User: The target is a DUF306 domain-containing protein from Sorangium cellulosum.

Target sequence: MLALLLAIPCYGVPVTASEHDRLASNRLAGTQWVLVSFVEGTTESALPQGTNSTLKFSAGEPPLASGHAGCNWYHGSYRVERDRLSFGPIATTRMACLSEATAQHEPRYLRALETAGVFEVTPGRLTISYGEGRGVLVFRRA

Starting nanobody, numbered sequentially along its chain: QVQLVESGGGLVQAGGSLRLSCAASGSLEDVIMMGWYRQAPGKQRELVAAIIGNRIKVYADSVKGRFTLSRDNAKNTVYLQMNSLKPEDTAVYYCNVKLDGRYWGQGTQVTVSS

Predicted starting complex, target first:
């Protein structure tokens, strides 16, 4: 009976068309990434030597993003709507960073996530614009 | 294993136009950045214009409004349309692709006479 409704155009709307559309459109779910650089205008900034930032998107519910920001772990919810990405409040561990460069990097990275907007994804690359287009986070697949 | 071949440089009067082309061999599916750098005599190489991922274009302030970057994915080629050229645009222009490393073309000379 339910399968018959899916075959009929328009009015047997399957119970979860909105949910199926959301799941089908979430191209980030189950993916993991390593930050390569920030790009602002024509300036590309690499990470400080010895610093890594990572980003994992859970496949489950609730949709959680997590990773390493530089010296602290972080997590928060995420939402994908077409080509836009946003994060809920981000929680972190509270370890002191061993280098000043990493200590400056970490809040820059997390602040970029908090202002995330348009993203593009391929099998091996993720880009996330931030700061209302001021910059771009560039990731490669983990 | 990406090779880049630039073309379209030359000599042009100030106010004129040139179109640079960069044909790439190999897959650009996961390209991080693709674009153009330039190096004038006695100066460091600088980024002129690039596409980040597939659609985000960035331009040096000195060329905004005059230069337009485009890509033809079917031909695996990126173009730099340079309009309203000035003597200070004189440089060797290099195509660059960033994947898991950086790949460079041989360079093409652009000379703008006043």
């Amino acid at each position: 009976m339910l399968a018959l409704l899916l075959a009929i155009p328009c009015y047997g709307v399957p119970v979860t068309a909105s949910e199926h559309d959301r799941l089908a459109s979430n191209r980030l779910a189950g993916t993991q990434w390593v930050l390569v650089s920030f790009v602002e205008g024509t300036t590309e900034s690499a990470l400080p030597q010895g610093t890594n930032s990572t980003l994992k998107f859970s496949a489950g519910e609730p949709p959680l993003a997590s990773g390493h920001a530089g010296c602290n772990w972080y997590h928060g919810s995420y939402r994908v709507e077409r080509d836009r990405l946003s994060f809920g409040p981000i929680a972190t561990t509270r370890m002191a960073c061993l280098s000043e460069a990493t200590a400056q990097h970490e809040p820059r990275y997390l602040r970029a996530l908090e202002t995330a907007g348009v993203f593009e994804v391929t099998p091996g690359r993720l880009t996330i614009s931030y700061g209302e287009g001021r910059g771009v986070l560039v990731f490669r697949r983990a | 294993q990406v090779q880049l071949v630039e073309s379209g440089g030359g000599l042009v009067q100030a106010g004129g136009s040139l179109r640079l082309s960069c044909a790439a061999s190999g897959s650009l599916e996961d390209v991080i950045m693709m674009g153009w750098y330039r190096q004038a005599p006695g100066k460091q190489r600088e980024l002129v214009a690039a596409i980040i991922g597939n659609r985000i274009k960035v331009y040096a302030d000195s060329v905004k409004g005059r230069f337009t970057l485009s890509r033809d994915n079917a031909k695996n080629t990126v173009y730099l349309q340079m309009n309203s050229l000035k003597p200070e645009d004189t440089a060797v222009y290099y195509c660059n692709v960033k994947l898991d490393g950086r790949y460079w073309g041989q360079g093409t000379q652009v000379t703008v006479s006043s």

All structures and binding changes here are computed by a model, not measured.

What does D to N at position 30 of the binder do?

Reply: D30, in CDR1, hydrogen-bonds to target T122 and the G124 backbone. Predicted binding is reduced, so the starting design remains the reference. N30 keeps those contacts, which suggests that the negative charge itself helps, perhaps because target R125 is nearby.

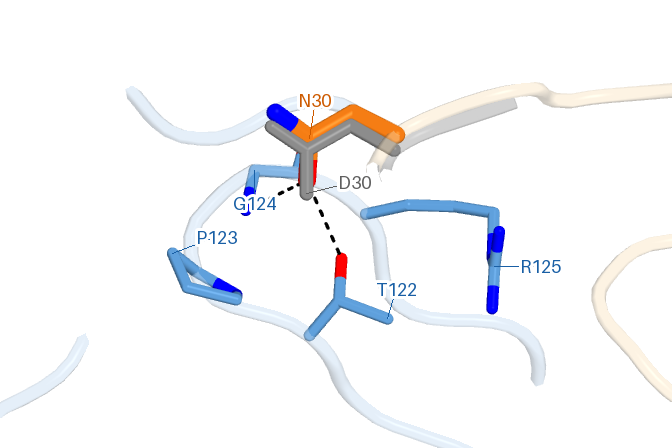
D to N at position 30, with the old side chain gray, the new one orange and target T122, G124 and R125 blue. Here and below, any dashes link polar atoms that lie close in one sampled model; only those that persist from model to model count as bonds in the text.

User: What about V to Q at position 31 with I to F at position 56?

Reply: The V31 backbone bonds to target R125, and I56, in CDR2, rests on target V136. The calculation favors this variant, which becomes the reference. Q31 keeps the backbone bond, while F56 spreads across target V118, S129 and V136. The ring's broader coverage of these strands may outweigh binder R55 losing its bonds to target E120, though neither edit is isolated.

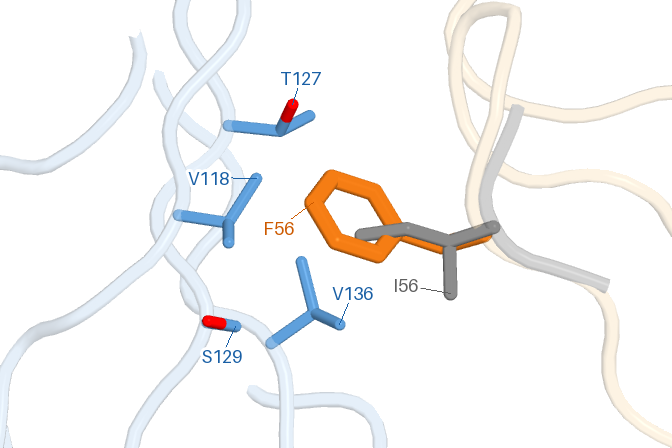
I to F at position 56, beside target V118, S129 and V136.

User: And E to D at position 29, G to A at 53, F to L at 56 and Y to T at 59?

Reply: E29 touches target P123, G53 grazes target E120 and R125, F56 covers its strand patch, and Y59 brushes target T42. The predicted effect is strongly negative. No reliable bound arrangement emerges, leaving the cause unclear.

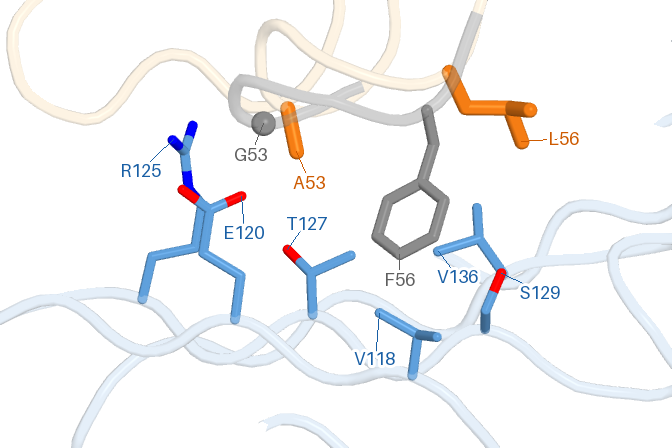
F to L at position 56 and G to A at 53, near target V118, E120 and V136.

User: How does D to S at position 30 fare?

Reply: In the reference, D30 bonds to target T122, G124 and R140. The variant is a poorer predicted binder. S30 holds no lasting contact, probably because serine lacks aspartate's reach and charge.

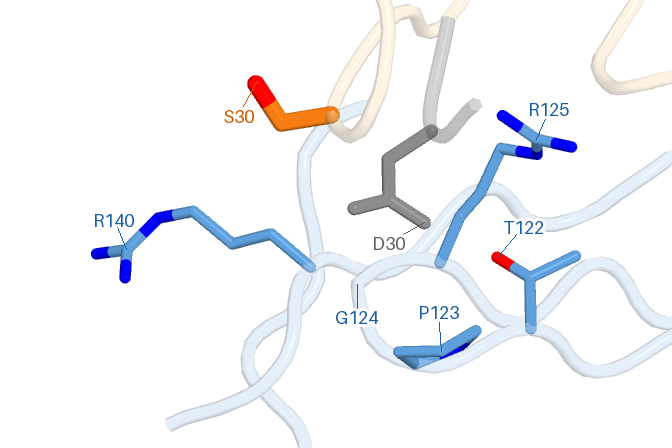
D to S at position 30, near target T122, G124 and R140.

User: What about F to R at position 56 with L to F at 99?

Reply: F56 lies on target V118, S129 and V136, and the backbone of L99, in CDR3, bonds to target R140. The calculation disfavors the pair. R56 keeps target V136 but turns toward G135 and the G133 backbone, while F99 has no stable partner. Lost aromatic packing may contribute.

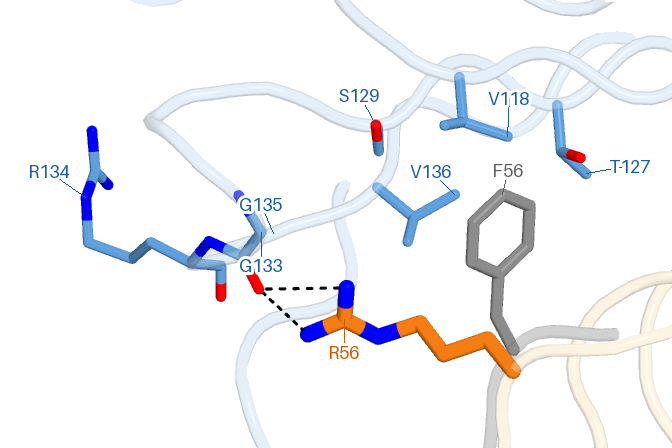
F to R at position 56, near target G133, G135 and V136.

User: And N to S at position 54, F to K at 56, V to I at 58 and L to F at 99?

Reply: N54 meets target E120 and V58 meets target G41, with F56 and L99 as before. Predicted binding falls. S54 bonds to target E120 and K56 to the target's G133 backbone, but I58 makes only glancing contact and F99 nothing steady. The new polar contacts seem not to repay the lost packing.

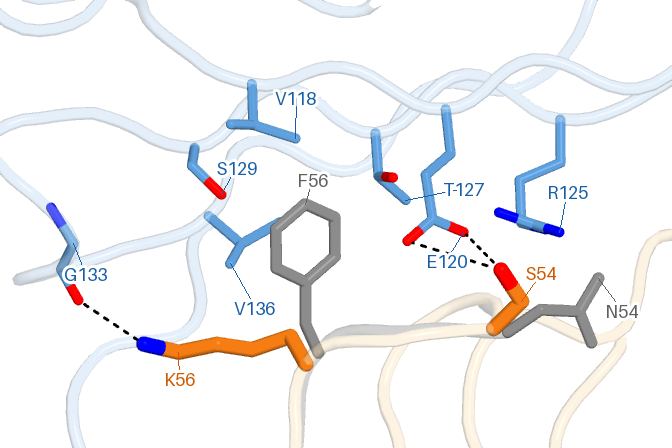
F to K at position 56 and N to S at 54, near target E120 and G133.

User: What happens with D to I at position 30, R to G at 55, F to R at 56 and K to G at 98?

Reply: D30 holds the target's T122 turn and F56 the strand patch, while R55 and K98 form salt bridges with target D83 and E44, respectively. This is a far poorer predicted binder. The model cannot place it reliably, plausibly because several charged anchors vanish along with the ring.

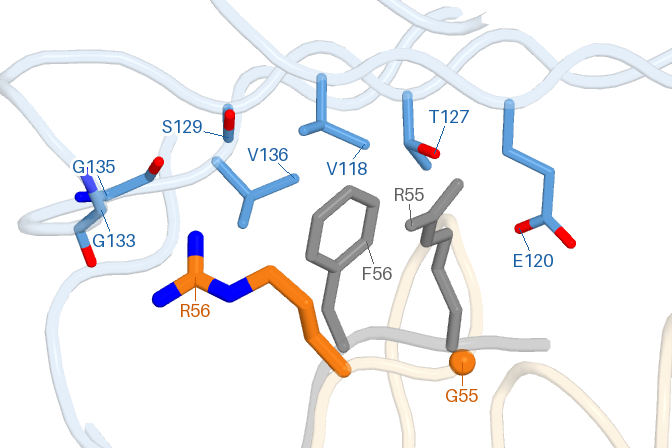
F to R at position 56 and R to G at 55, overlaid on the reference pose near target V118, E120 and V136.

User: How about I to G at position 52, G to R at 53, F to M at 56 and R to L at 102?

Reply: I52 leans on target V39, G53 skims target E120 and R125, F56 covers its patch, and R102 pairs with target E44. The variant is heavily disfavored. Its placement is uncertain, so lost packing, crowding and lost charge pairing are only possible causes.

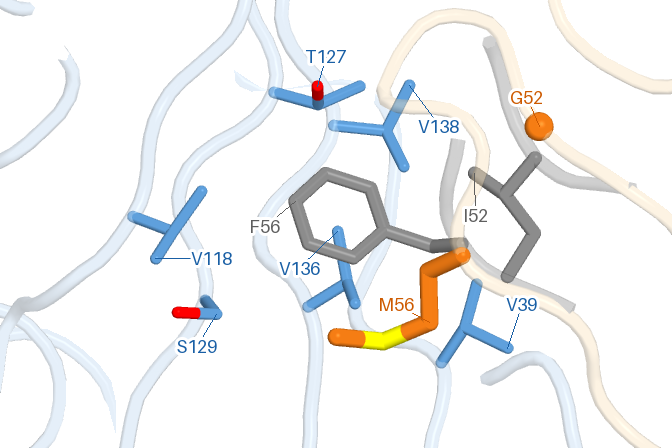
F to M at position 56 and I to G at 52, overlaid on the reference pose near target V39, V118 and V136.

User: And I to V at position 32, I to F at 52, F to S at 56 and L to G at 99?

Reply: I32 touches target V138 and R140, I52 target V39, F56 the strand patch, and L99 target R140. Predicted binding drops sharply. F52 adds target V136 and V138, and S56 bonds to target S129, but V32 and G99 lose target R140. Binder E29 and D30 also lose contacts at the T122 turn, suggesting that CDR1 loosens.

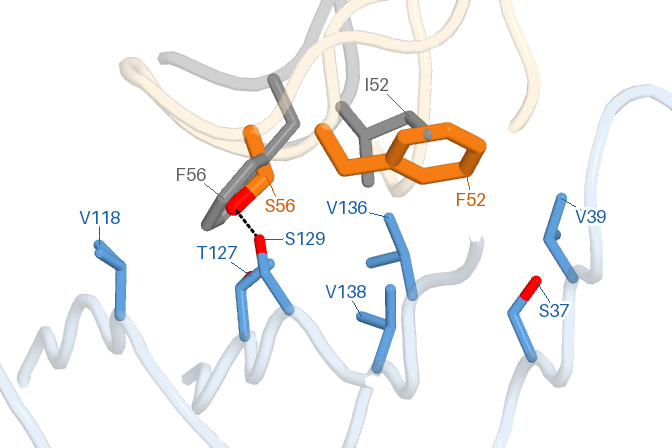
I to F at position 52 and F to S at 56, near target V39, S129 and V136.

User: What about V to N at position 58 with Y to V at 59?

Reply: V58 sits against target G41, and Y59 only brushes target T42. The calculation strongly disfavors this variant. N58 gains a bond to the G41 backbone, V59 has no steady contact, and binder E29 leaves target P123. These modest changes do not explain so large a loss.

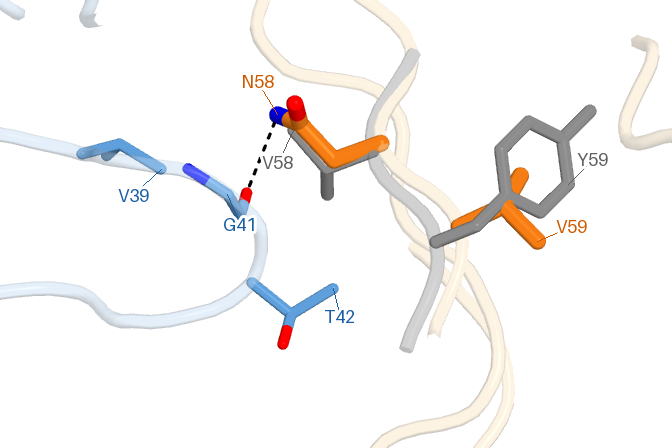
V to N at position 58 and Y to V at 59, near target G41 and T42.

User: What does I to M at position 32 do?

Reply: I32 rests on target V138 and R140. Predicted binding is improved, and this becomes the reference. M32 keeps both and reaches target V36 and R125, although binder L99 loses its bond to R140. The longer, flexible side chain probably fits better between the valines and the arginines' nonpolar stems.

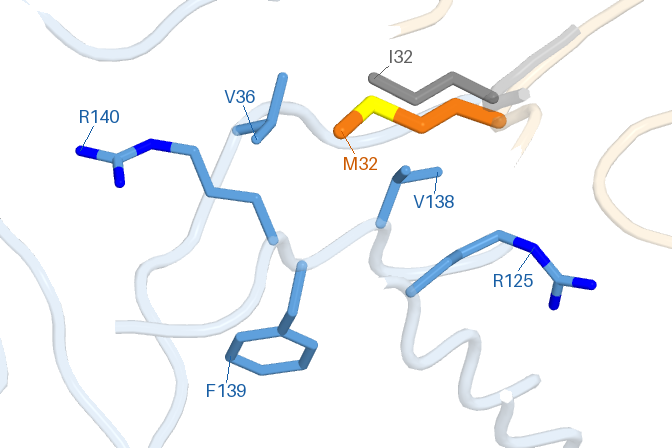
I to M at position 32, among target V36, R125, V138 and R140.

User: And D to W at position 30, M to V at 32, R to N at 55 and V to T at 58?

Reply: D30 holds the turn, M32 fills the site just described, R55 contacts target D83, V118 and E120, and V58 touches target G41. Predicted binding is greatly reduced. No dependable complex emerges, perhaps because both charge and nonpolar reach are lost.

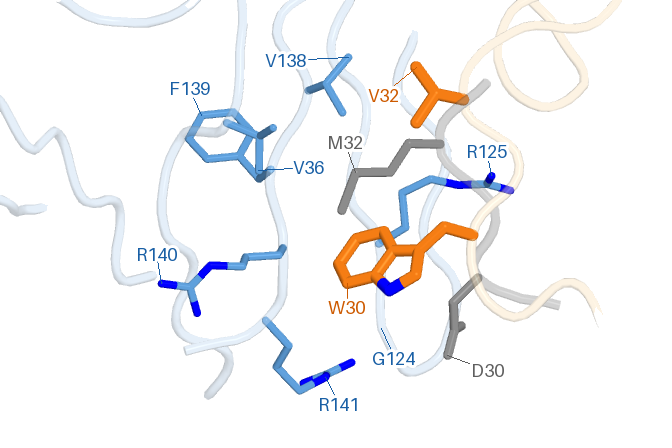
M to V at position 32 and D to W at 30, near target V36, G124 and R140.

User: How about G to D at position 53 with K to N at 98?

Reply: G53 lies close to target E120, R125 and T127, and K98 pairs with target E44. The predicted effect is large and negative, with no trustworthy pose. D53 might crowd the strands or repel E120, and N98 cannot form a salt bridge, so either could be responsible.

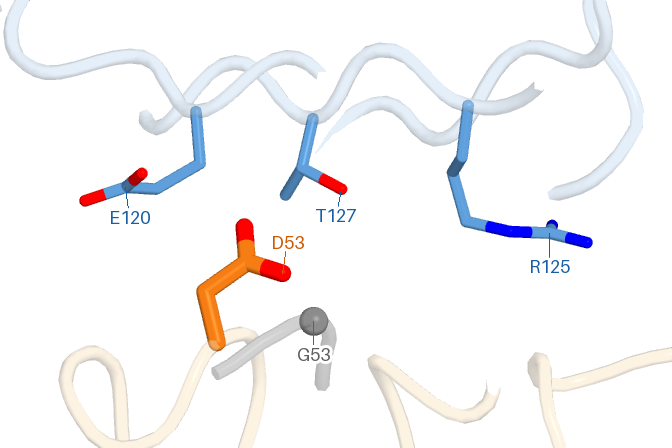
G to D at position 53, near target E120, R125 and T127.

User: What about M to I at position 33?

Reply: M33 hardly contacts target E44. The variant is a much poorer predicted binder and has no clear placement. Contacts do not explain this, though a branched side chain might disturb the nanobody's own packing.

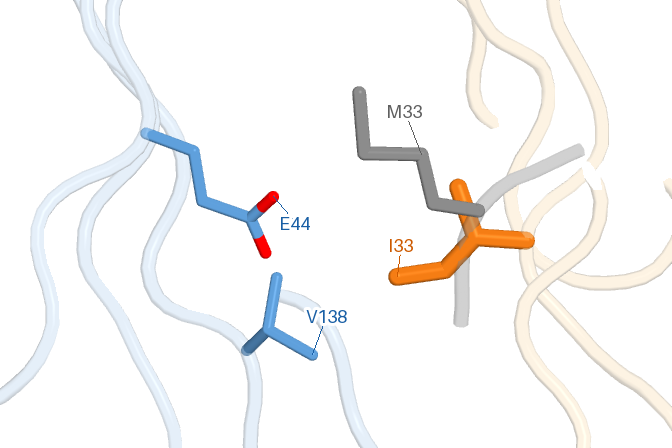
M to I at position 33, near target E44 and V138.

User: And D to G at position 100?

Reply: D100 has no lasting contact with the target. Predicted binding is essentially unchanged, and the reference stays. G100 makes none either, which may explain the tolerance.

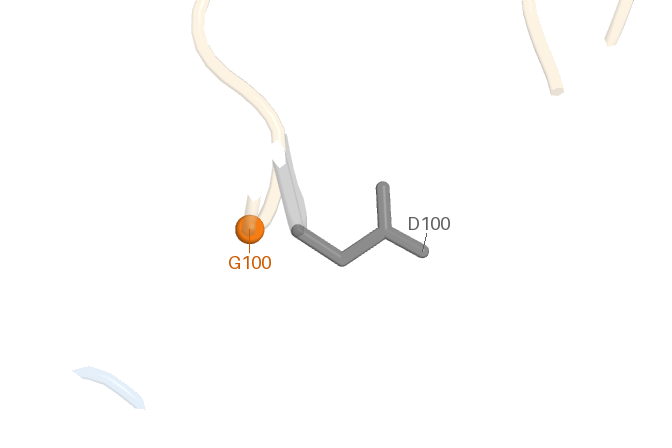
D to G at position 100, with no target residue near enough to draw.

User: What does F to G at position 56 do?

Reply: F56 covers target V118, S129 and V136. Predicted binding falls steeply. G56 merely grazes target E120, and binder E29 loses target P123. This lone edit suggests that the ring's packing matters, though glycine may also loosen the loop.

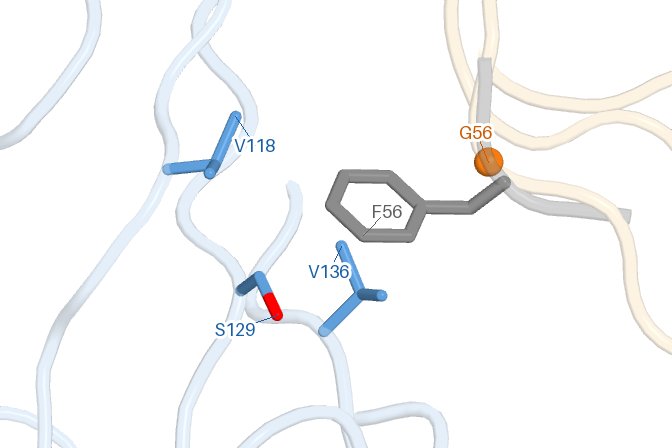
F to G at position 56, beside target V118, S129 and V136.

User: How about N to E at position 54, K to L at 57, V to A at 58 and D to G at 100?

Reply: The N54 backbone bonds to target E120, V58 touches target G41, and K57 and D100 have no steady partners. This is a better predicted binder and becomes the reference. E54 keeps the bond and lies against E120, which regains its salt bridge with binder R55. A58 makes faint contact, and L57 and G100 nothing lasting. CDR2 may sit better, but no single edit can be credited.

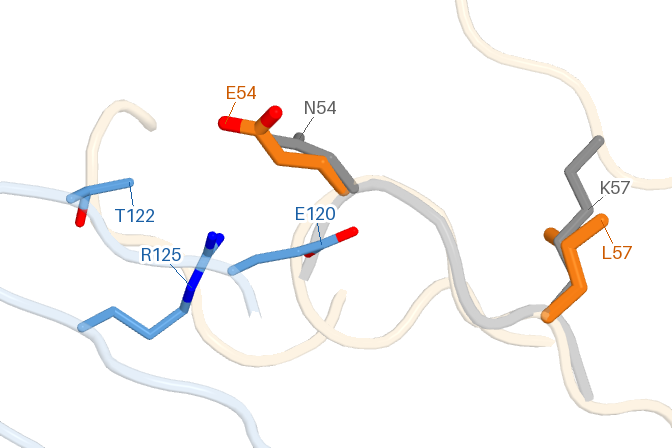
N to E at position 54 and K to L at 57, with target E120, T122 and R125.

User: And M to L at position 33, I to L at 52, E to Q at 54 and K to G at 98?

Reply: M33 brushes target E44 and K98 pairs with it, I52 lies on target V39 and V136, and E54 meets target E120. The calculation heavily disfavors the variant and finds no convincing pose. Losing M33 or the salt bridge could each contribute.

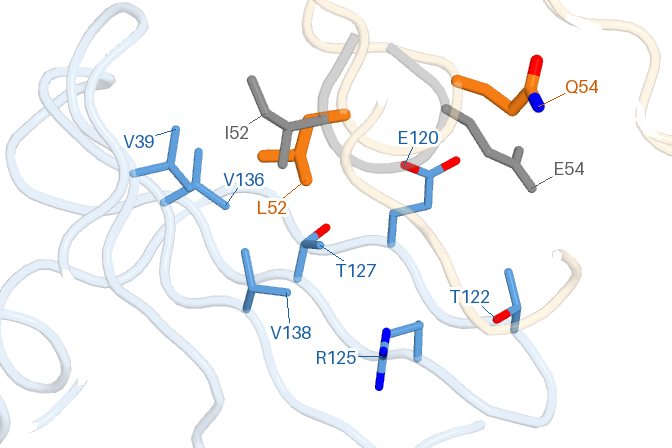
I to L at position 52 and E to Q at 54, near target V39, E120 and V136.

User: Which design is best overall, and what does this target want?

Reply: The best carries Q31, M32, E54, F56, L57, A58 and G100. It is a far better predicted binder than the start, with a confidently modelled interface.

Its sequence: QVQLVESGGGLVQAGGSLRLSCAASGSLEDQMMMGWYRQAPGKQRELVAAIIGERFLAYADSVKGRFTLSRDNAKNTVYLQMNSLKPEDTAVYYCNVKLGGRYWGQGTQVTVSS

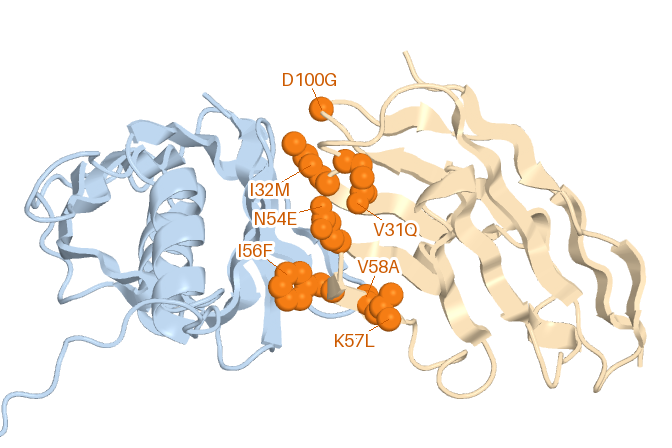
The final complex, with the target pale blue, the binder pale orange and side chains that differ from the start as orange spheres.

The predictions favor nonpolar coverage of the target's strands: a long, flexible methionine at binder position 32 against V36 and V138, isoleucine at 52 against V39 and V136, and an aromatic ring at 56 across V118, S129 and V136.

Around that core, they favor binder D30 at target T122 and G124, R55 paired with target D83 and E120, and K98 and R102 paired with target E44, although the evidence for those salt bridges comes from combined edits. Position 100 tolerates glycine.

Single edits argue against asparagine or serine at 30, isoleucine at 33 and glycine at 56. Less directly, combined edits argue against positive charge at 56, valine at 32, and replacing G53 or Y59, even though those two scarcely meet the target.